Biochemist: The target is a ferredoxin from Corynebacterium falsenii, and the binder is a 67-residue minibinder.

Target sequence: MPKTPQPQTPQPRPTTNRESNTTPPVQQYRLQIDMTHCRARGACIDFLPSTLTDDDDGYPVARSARGNLRRGVPVAASDIERARAAERSCPRRAVIITDITPPLQG

Starting binder: SVEREARETIEAHAALVKDEDELRDWIDDYTDEVLAKYAKSPKERKRYGRMIWRIHVPQFPLFRARQ

Predicted complex (target, then binder):
């Protein structure tokens, strides 16, 4: 008698937490600076003085002690408009704003 | 002065250029020209670069003046 293979159970569920009445998450953004493109023009620092300062050569540096602009730092909600302006004005396109808002469950 | 010369140059060019990418490319080249001509130290490179960008930012019509 042929033997029916047992079902395997390798279907990991995509997300474990779902809620029936959802509120959209607060918009969350990350700021990164591509240092291979940055040429220290400094407009981003003027747009984001609470997040960025400059070094002796004019390159942006995160104000937070553990901030790393290559990996990214969070953008405060009050700064999102200014962060987008920094991204738009940078002539090297070195300012990268990434939407990290968690997706809504569908 | 370097600042006055830059202001006049940047504002005149921005009056002629409507494309944001062209304006962005031009100001990057202009900044390098000013730094090469006038900046004698890292401190001056930083100061002139920031001065130029403070003059340039209001020239983007989509940033603030669009109503």
């Amino acid at each position: 008698m042929p033997k029916t293979p047992q079902p395997q159970t390798p279907q990991p569920r995509p997300t474990t937490n779902r809620e029936s009445n959802t509120t959209p998450p607060v918009q969350q953004y990350r700021l990164q600076i591509d240092m291979t493109h940055c040429r220290a023009r400094g407009a981003c620092i003027d747009f984001l003085p609470s997040t960025l300062t400059d070094d002796d050569d004019g390159y942006p540096v995160a104000r937070s002690a553990r901030g790393n602009l290559r990996r990214g730092v969070p953008v405060a909600a009050s700064d999102i408009e200014r962060a987008r302006a920094a991204e738009r004005s940078c002539p090297r396109r070195a300012v990268i704003i990434t939407d990290i808002t968690p997706p809504l469950q569908g | 002065s370097v600042e006055r010369e830059a202001r006049e140059t940047i504002e005149a060019h921005a009056a002629l250029v409507k494309d944001e990418d062209e304006l962005r490319d031009w100001i990057d080249d202009y900044t390098d020209e000013v730094l090469a001509k006038y900046a004698k130290s890292p401190k001056e490179r930083k100061r002139y670069g920031r001065m130029i960008w403070r003059i340039h930012v209001p020239q983007f019509p989509l940033f603030r003046a669009r109503q």

What is the site like?

Structural biologist: The target offers an acidic patch around Asp46 and Asp54, basic residues including Arg41, Arg88 and Arg93, and nonpolar surface at Phe47 and Pro91. Binder helices 2 and 3 cover it. All structures and outcomes here are computed, not measured.

Biochemist: Binder Lys46 pairs with target Asp54 and hydrogen-bonds to the Asp55 backbone. Does K46W impair predicted binding?

Structural biologist: Yes, and no reliable pose emerges. Tryptophan probably suits this acidic patch poorly, lacking lysine's charge.

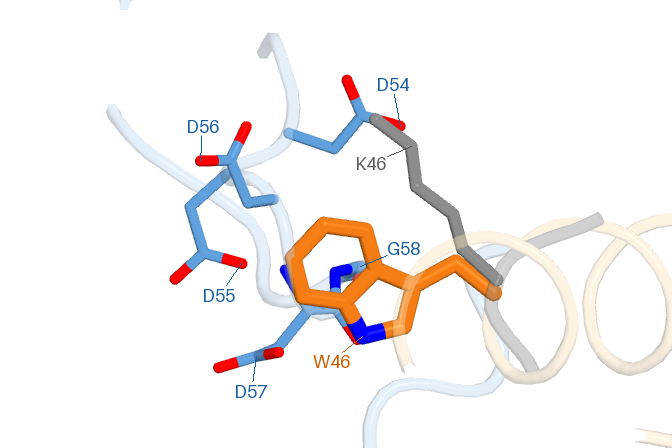
K46W overlaid on the baseline pose near target Asp54 and Asp55, with the old side chain gray, the new orange and target residues blue. The close-ups each come from a single predicted structure, whose polar contacts are dashed; the text counts only contacts that most of the models share.

Biochemist: Binder Gly49 grazes target Arg41. Does G49S favour binding or disfavour it?

Structural biologist: The prediction favours it. Serine hydrogen-bonds to the Arg41 backbone, plausibly anchoring helix 3. This becomes the baseline.

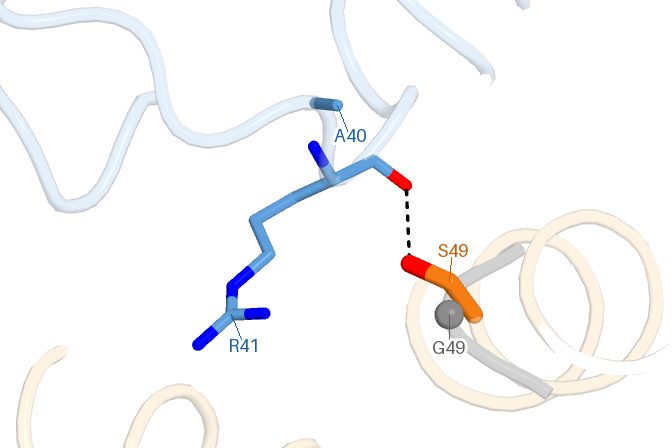
G49S beside target Ala40 and Arg41.

Biochemist: Binder Pro42 just brushes target Asp56. What's the outcome of P42K?

Structural biologist: A reduction in predicted binding, although lysine forms a salt bridge with target Asp57. The contacts don't explain it.

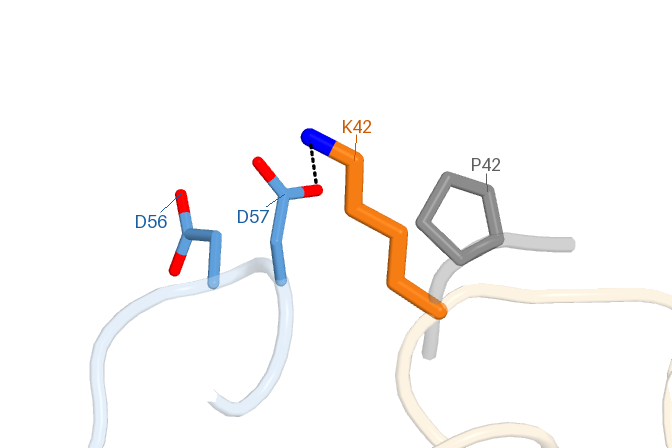
P42K beside target Asp56 and Asp57.

Biochemist: Binder His56 has no stable contact. Is P42K+H56F predicted to improve on the baseline?

Structural biologist: No, a step backward. Lys42 again reaches target Asp57, while phenylalanine finds no lasting partner and doesn't rescue it.

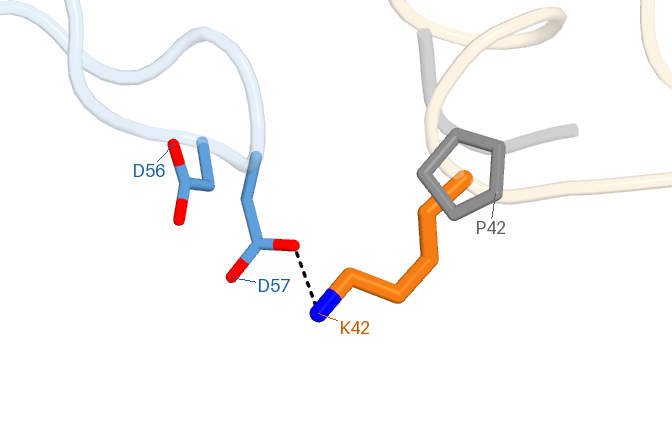
P42K near target Asp56 and Asp57.

Biochemist: Like Lys46, binder Arg50 pairs with target Asp54, and it also bridges to Asp46. Is K46R+R50G an improvement?

Structural biologist: No, it's predicted to be far worse, with no dependable pose. Position 46 stays positive, so I suspect the loss of Arg50, though neither substitution is isolated.

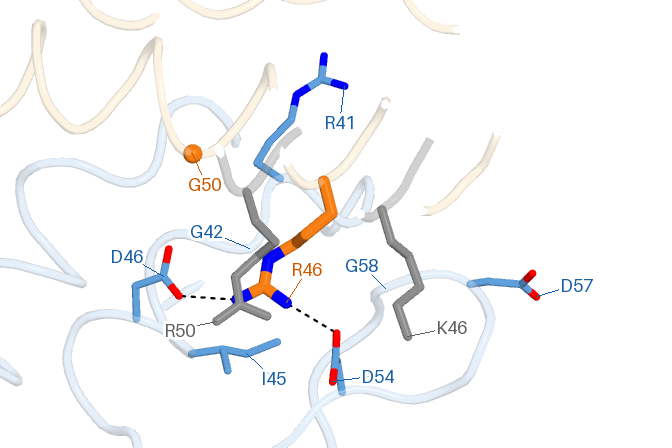
K46R+R50G near target Asp46 and Asp54.

Biochemist: Does R50E+L62S impair binding? It replaces that same arginine and binder Leu62, which has no regular partner in the baseline.

Structural biologist: Yes, severely in the prediction, and the pose is uncertain. Glutamate would face two target aspartates, so repulsion is a likely contributor.

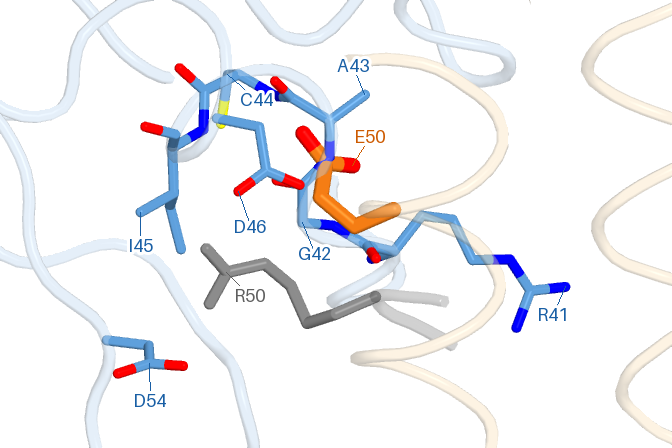
R50E overlaid on the baseline pose near target Asp46 and Asp54.

Biochemist: Binder Asp28 pairs with target Arg41 and rests on Pro91, while Ser49 bonds to the Arg41 backbone. Does D28Y+S49D favour binding or disfavour it?

Structural biologist: The model strongly disfavours it and gives no trustworthy pose. Both substitutions alter the hold on Arg41, so either could be responsible.

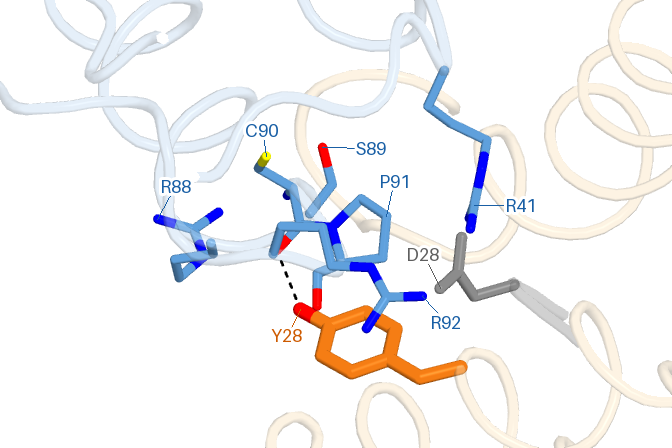
D28Y near target Arg41, Pro91 and Arg92.

Biochemist: Binder Asp32 bridges to target Arg39 and Arg41; binder Arg66 has no steady contact. What's the outcome of D32Q+R66Y?

Structural biologist: Weaker predicted binding. Tyrosine lies against target Arg88, but glutamine offers only a hydrogen bond to Arg41. Losing the salt bridges may contribute.

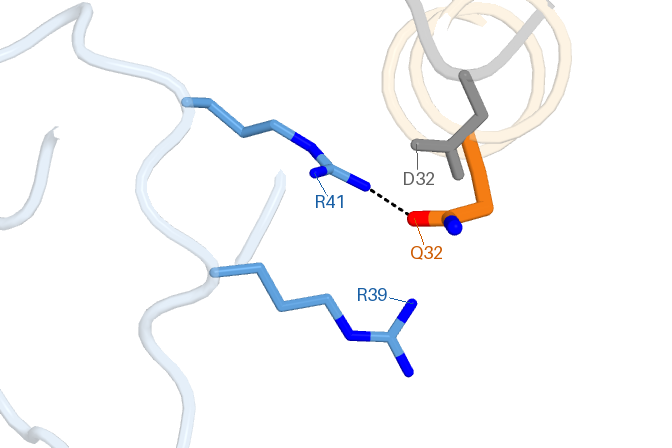
D32Q beside target Arg39 and Arg41.

Biochemist: Neither binder Phe60 nor Pro61 touches the baseline's target consistently. Is F60L+P61A predicted to be an improvement?

Structural biologist: No, roughly equal. Leucine meets target Ser89 and binder Arg64 reaches Arg88, but binder Phe63 leaves target Phe47, perhaps offsetting the gains. The baseline stays.

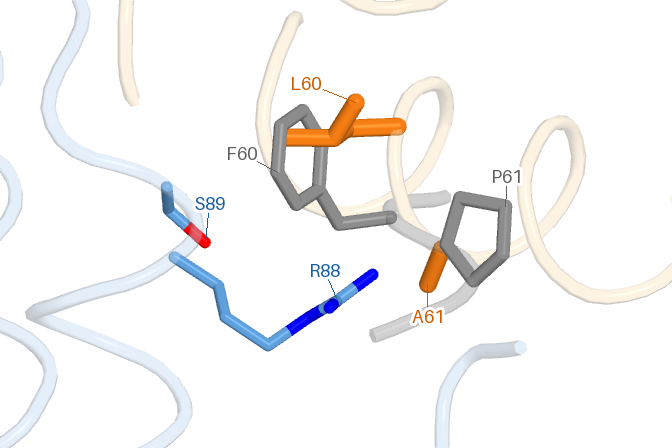
F60L+P61A near target Arg88 and Ser89.

Biochemist: Binder Leu35 skims target Arg41. Is L35H an improvement?

Structural biologist: No, it's modelled as on par and isn't kept. Histidine is equally peripheral, which may explain the tolerance.

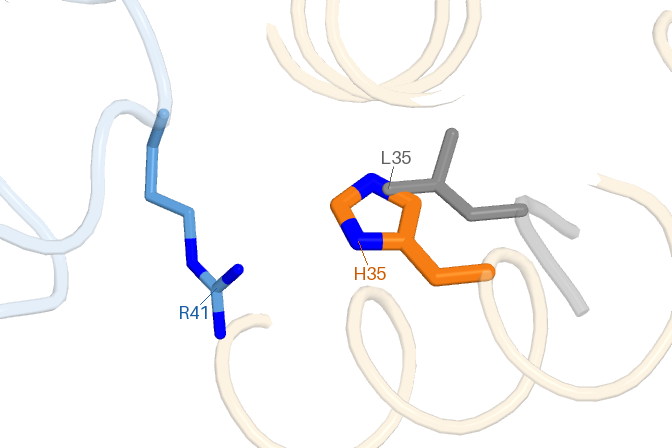
L35H beside target Arg41.

Biochemist: Does R66A, replacing that unpartnered binder arginine, impair binding?

Structural biologist: Yes, predicted binding drops. Alanine merely grazes target Glu81, and the contacts offer no explanation. Arg66 could have contributed to the earlier D32Q+R66Y result too.

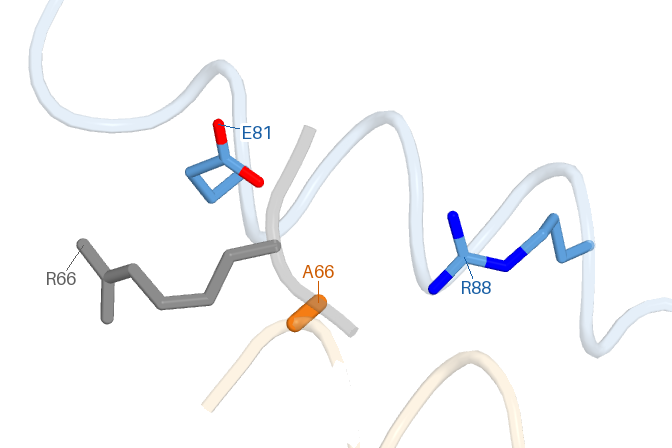
R66A near target Glu81 and Arg88.

Biochemist: Binder Thr31 packs against target Arg41, and binder Arg54 pairs with target Asp46. Adding the marginal Leu35 and Arg66, does T31M+L35Y+R54L+R66K favour binding or disfavour it?

Structural biologist: The prediction disfavours it. Methionine keeps the Arg41 contact, while tyrosine and lysine add little. Leu54 loses the salt bridge, one plausible cost among four substitutions.

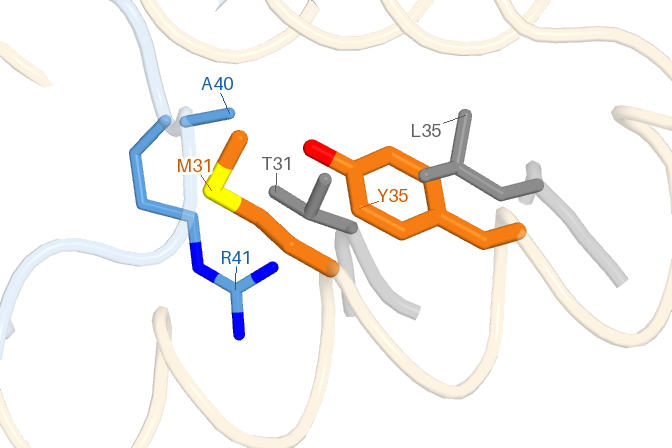
T31M+L35Y near target Ala40 and Arg41.

Biochemist: What's the outcome of D32N alone, at the binder aspartate bridging target Arg39 and Arg41?

Structural biologist: A predicted reduction. Asparagine hydrogen-bonds to Arg41, but both salt bridges go, as do backbone hydrogen bonds to Arg41 from binder Asp28 and Ser49. With size nearly unchanged, charge seems to matter here.

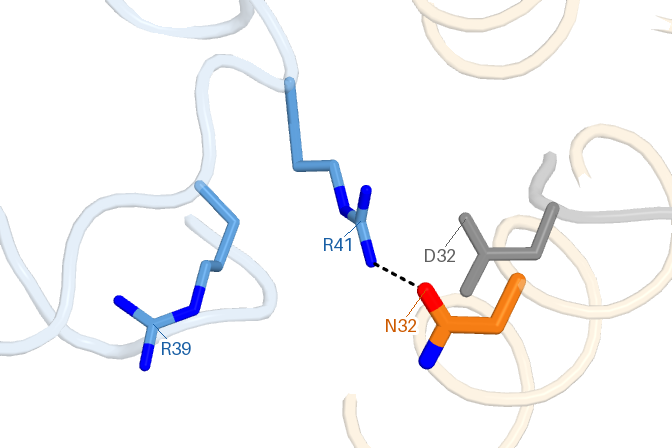
D32N beside target Arg39 and Arg41.

Biochemist: Binder Arg50 and Arg54 share target Asp46, while binder Leu62 and Gln67 lack stable contacts. Is R50I+R54S+L62K+Q67E predicted to improve on the baseline?

Structural biologist: No, a large step backward, without a convincing pose. Both partners of Asp46 are gone, which probably matters most.

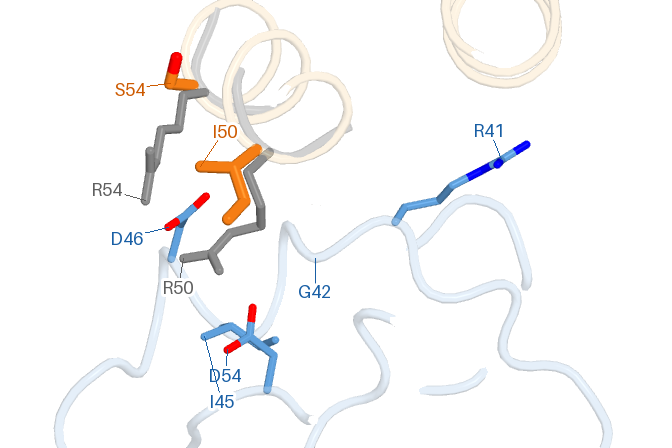
R50I+R54S overlaid on the baseline pose near target Asp46 and Asp54.

Biochemist: Binder Trp53 lies against target Arg41, Ala43 and Pro91; binder Ile52 makes no steady contact. Is I52V+W53M an improvement?

Structural biologist: Yes, a large predicted improvement, and the new baseline. Methionine keeps those three contacts, while binder Ile27 reaches target Pro91 and binder Asp21 gains a backbone hydrogen bond with target Arg93. A slimmer, flexible side chain may let helix 2 settle closer, though valine, still without a partner, could help indirectly.

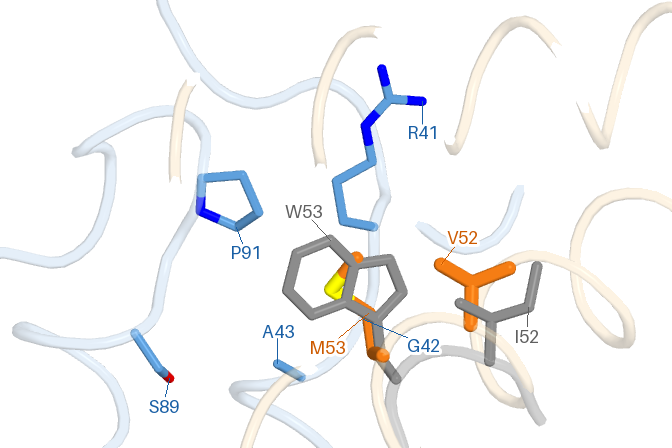
I52V+W53M near target Arg41, Ala43 and Pro91.

Biochemist: Binder Arg24 now bonds to the target's Arg88 backbone, close to the positive charges of Arg88 and Arg93. Binder His56 and Phe60 contact target Ser89, and Leu35 still skims Arg41. Does R24Y+L35H+H56F+F60L impair binding?

Structural biologist: No, it improves predicted binding, and all four carry forward. Tyrosine keeps the backbone bond and packing against target Pro91 and Arg93, without the like charge. Leu60 holds Ser89, Phe56 loses histidine's hydrogen bond to it, and His35 stays peripheral. Reduced repulsion might help, but no substitution can be singled out.

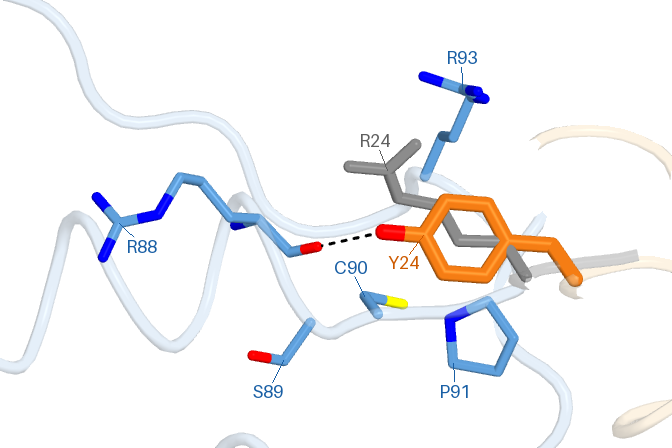
R24Y near target Arg88, Pro91 and Arg93.

Biochemist: Binder Val57 touches target Phe47 and Ser89, and binder Val17 has no lasting contact. Does V17A+Y24R+H35L+V57A, which also reverses two of those substitutions, favour binding or disfavour it?

Structural biologist: Neither, the prediction suggests, so the baseline stands. Arg24 makes tyrosine's contacts, Ala57 retains only Phe47, and binder Asp25 regains a salt bridge with target Arg93. That cautions against crediting Tyr24 for the previous gain.

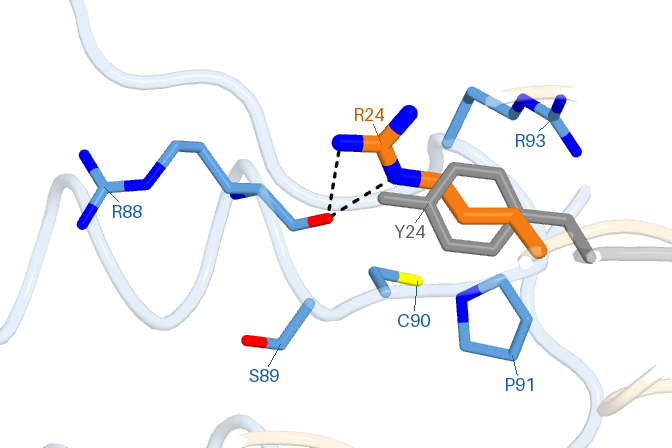
Y24R near target Arg88, Pro91 and Arg93.

Biochemist: Which design is best overall?

Structural biologist: The one carrying R24Y+L35H+G49S+I52V+W53M+H56F+F60L, predicted to bind far better than the start, with a confidently modelled interface.

Final binder: SVEREARETIEAHAALVKDEDELYDWIDDYTDEVHAKYAKSPKERKRYSRMVMRIFVPQLPLFRARQ

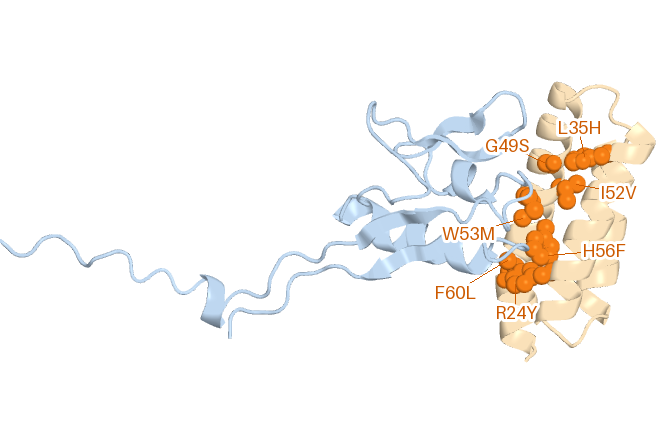
The final complex, with the target pale blue, the binder pale orange and side chains that differ from the start as orange spheres.

Biochemist: What does this target want from a binder?

Structural biologist: The predictions favour matching charges on both sides of the site. Binder Lys46, Arg50 and Arg54 face target Asp46 and Asp54, while binder Asp28 and Asp32 hold target Arg41, and Asp21 pairs with Arg93. Between them, the models favour serine at binder position 49 and methionine at 53, paired with Val52. Binder Ile27 and Val57 supply nonpolar contact with target Pro91 and Phe47, and position 24 appears to accept tyrosine or arginine.

The predictions argue against tryptophan at binder position 46, lysine at 42 and neutralising Asp32. Every design replacing Arg50 fares far worse, and every one replacing Arg66 fares worse, despite that residue's lack of steady contacts.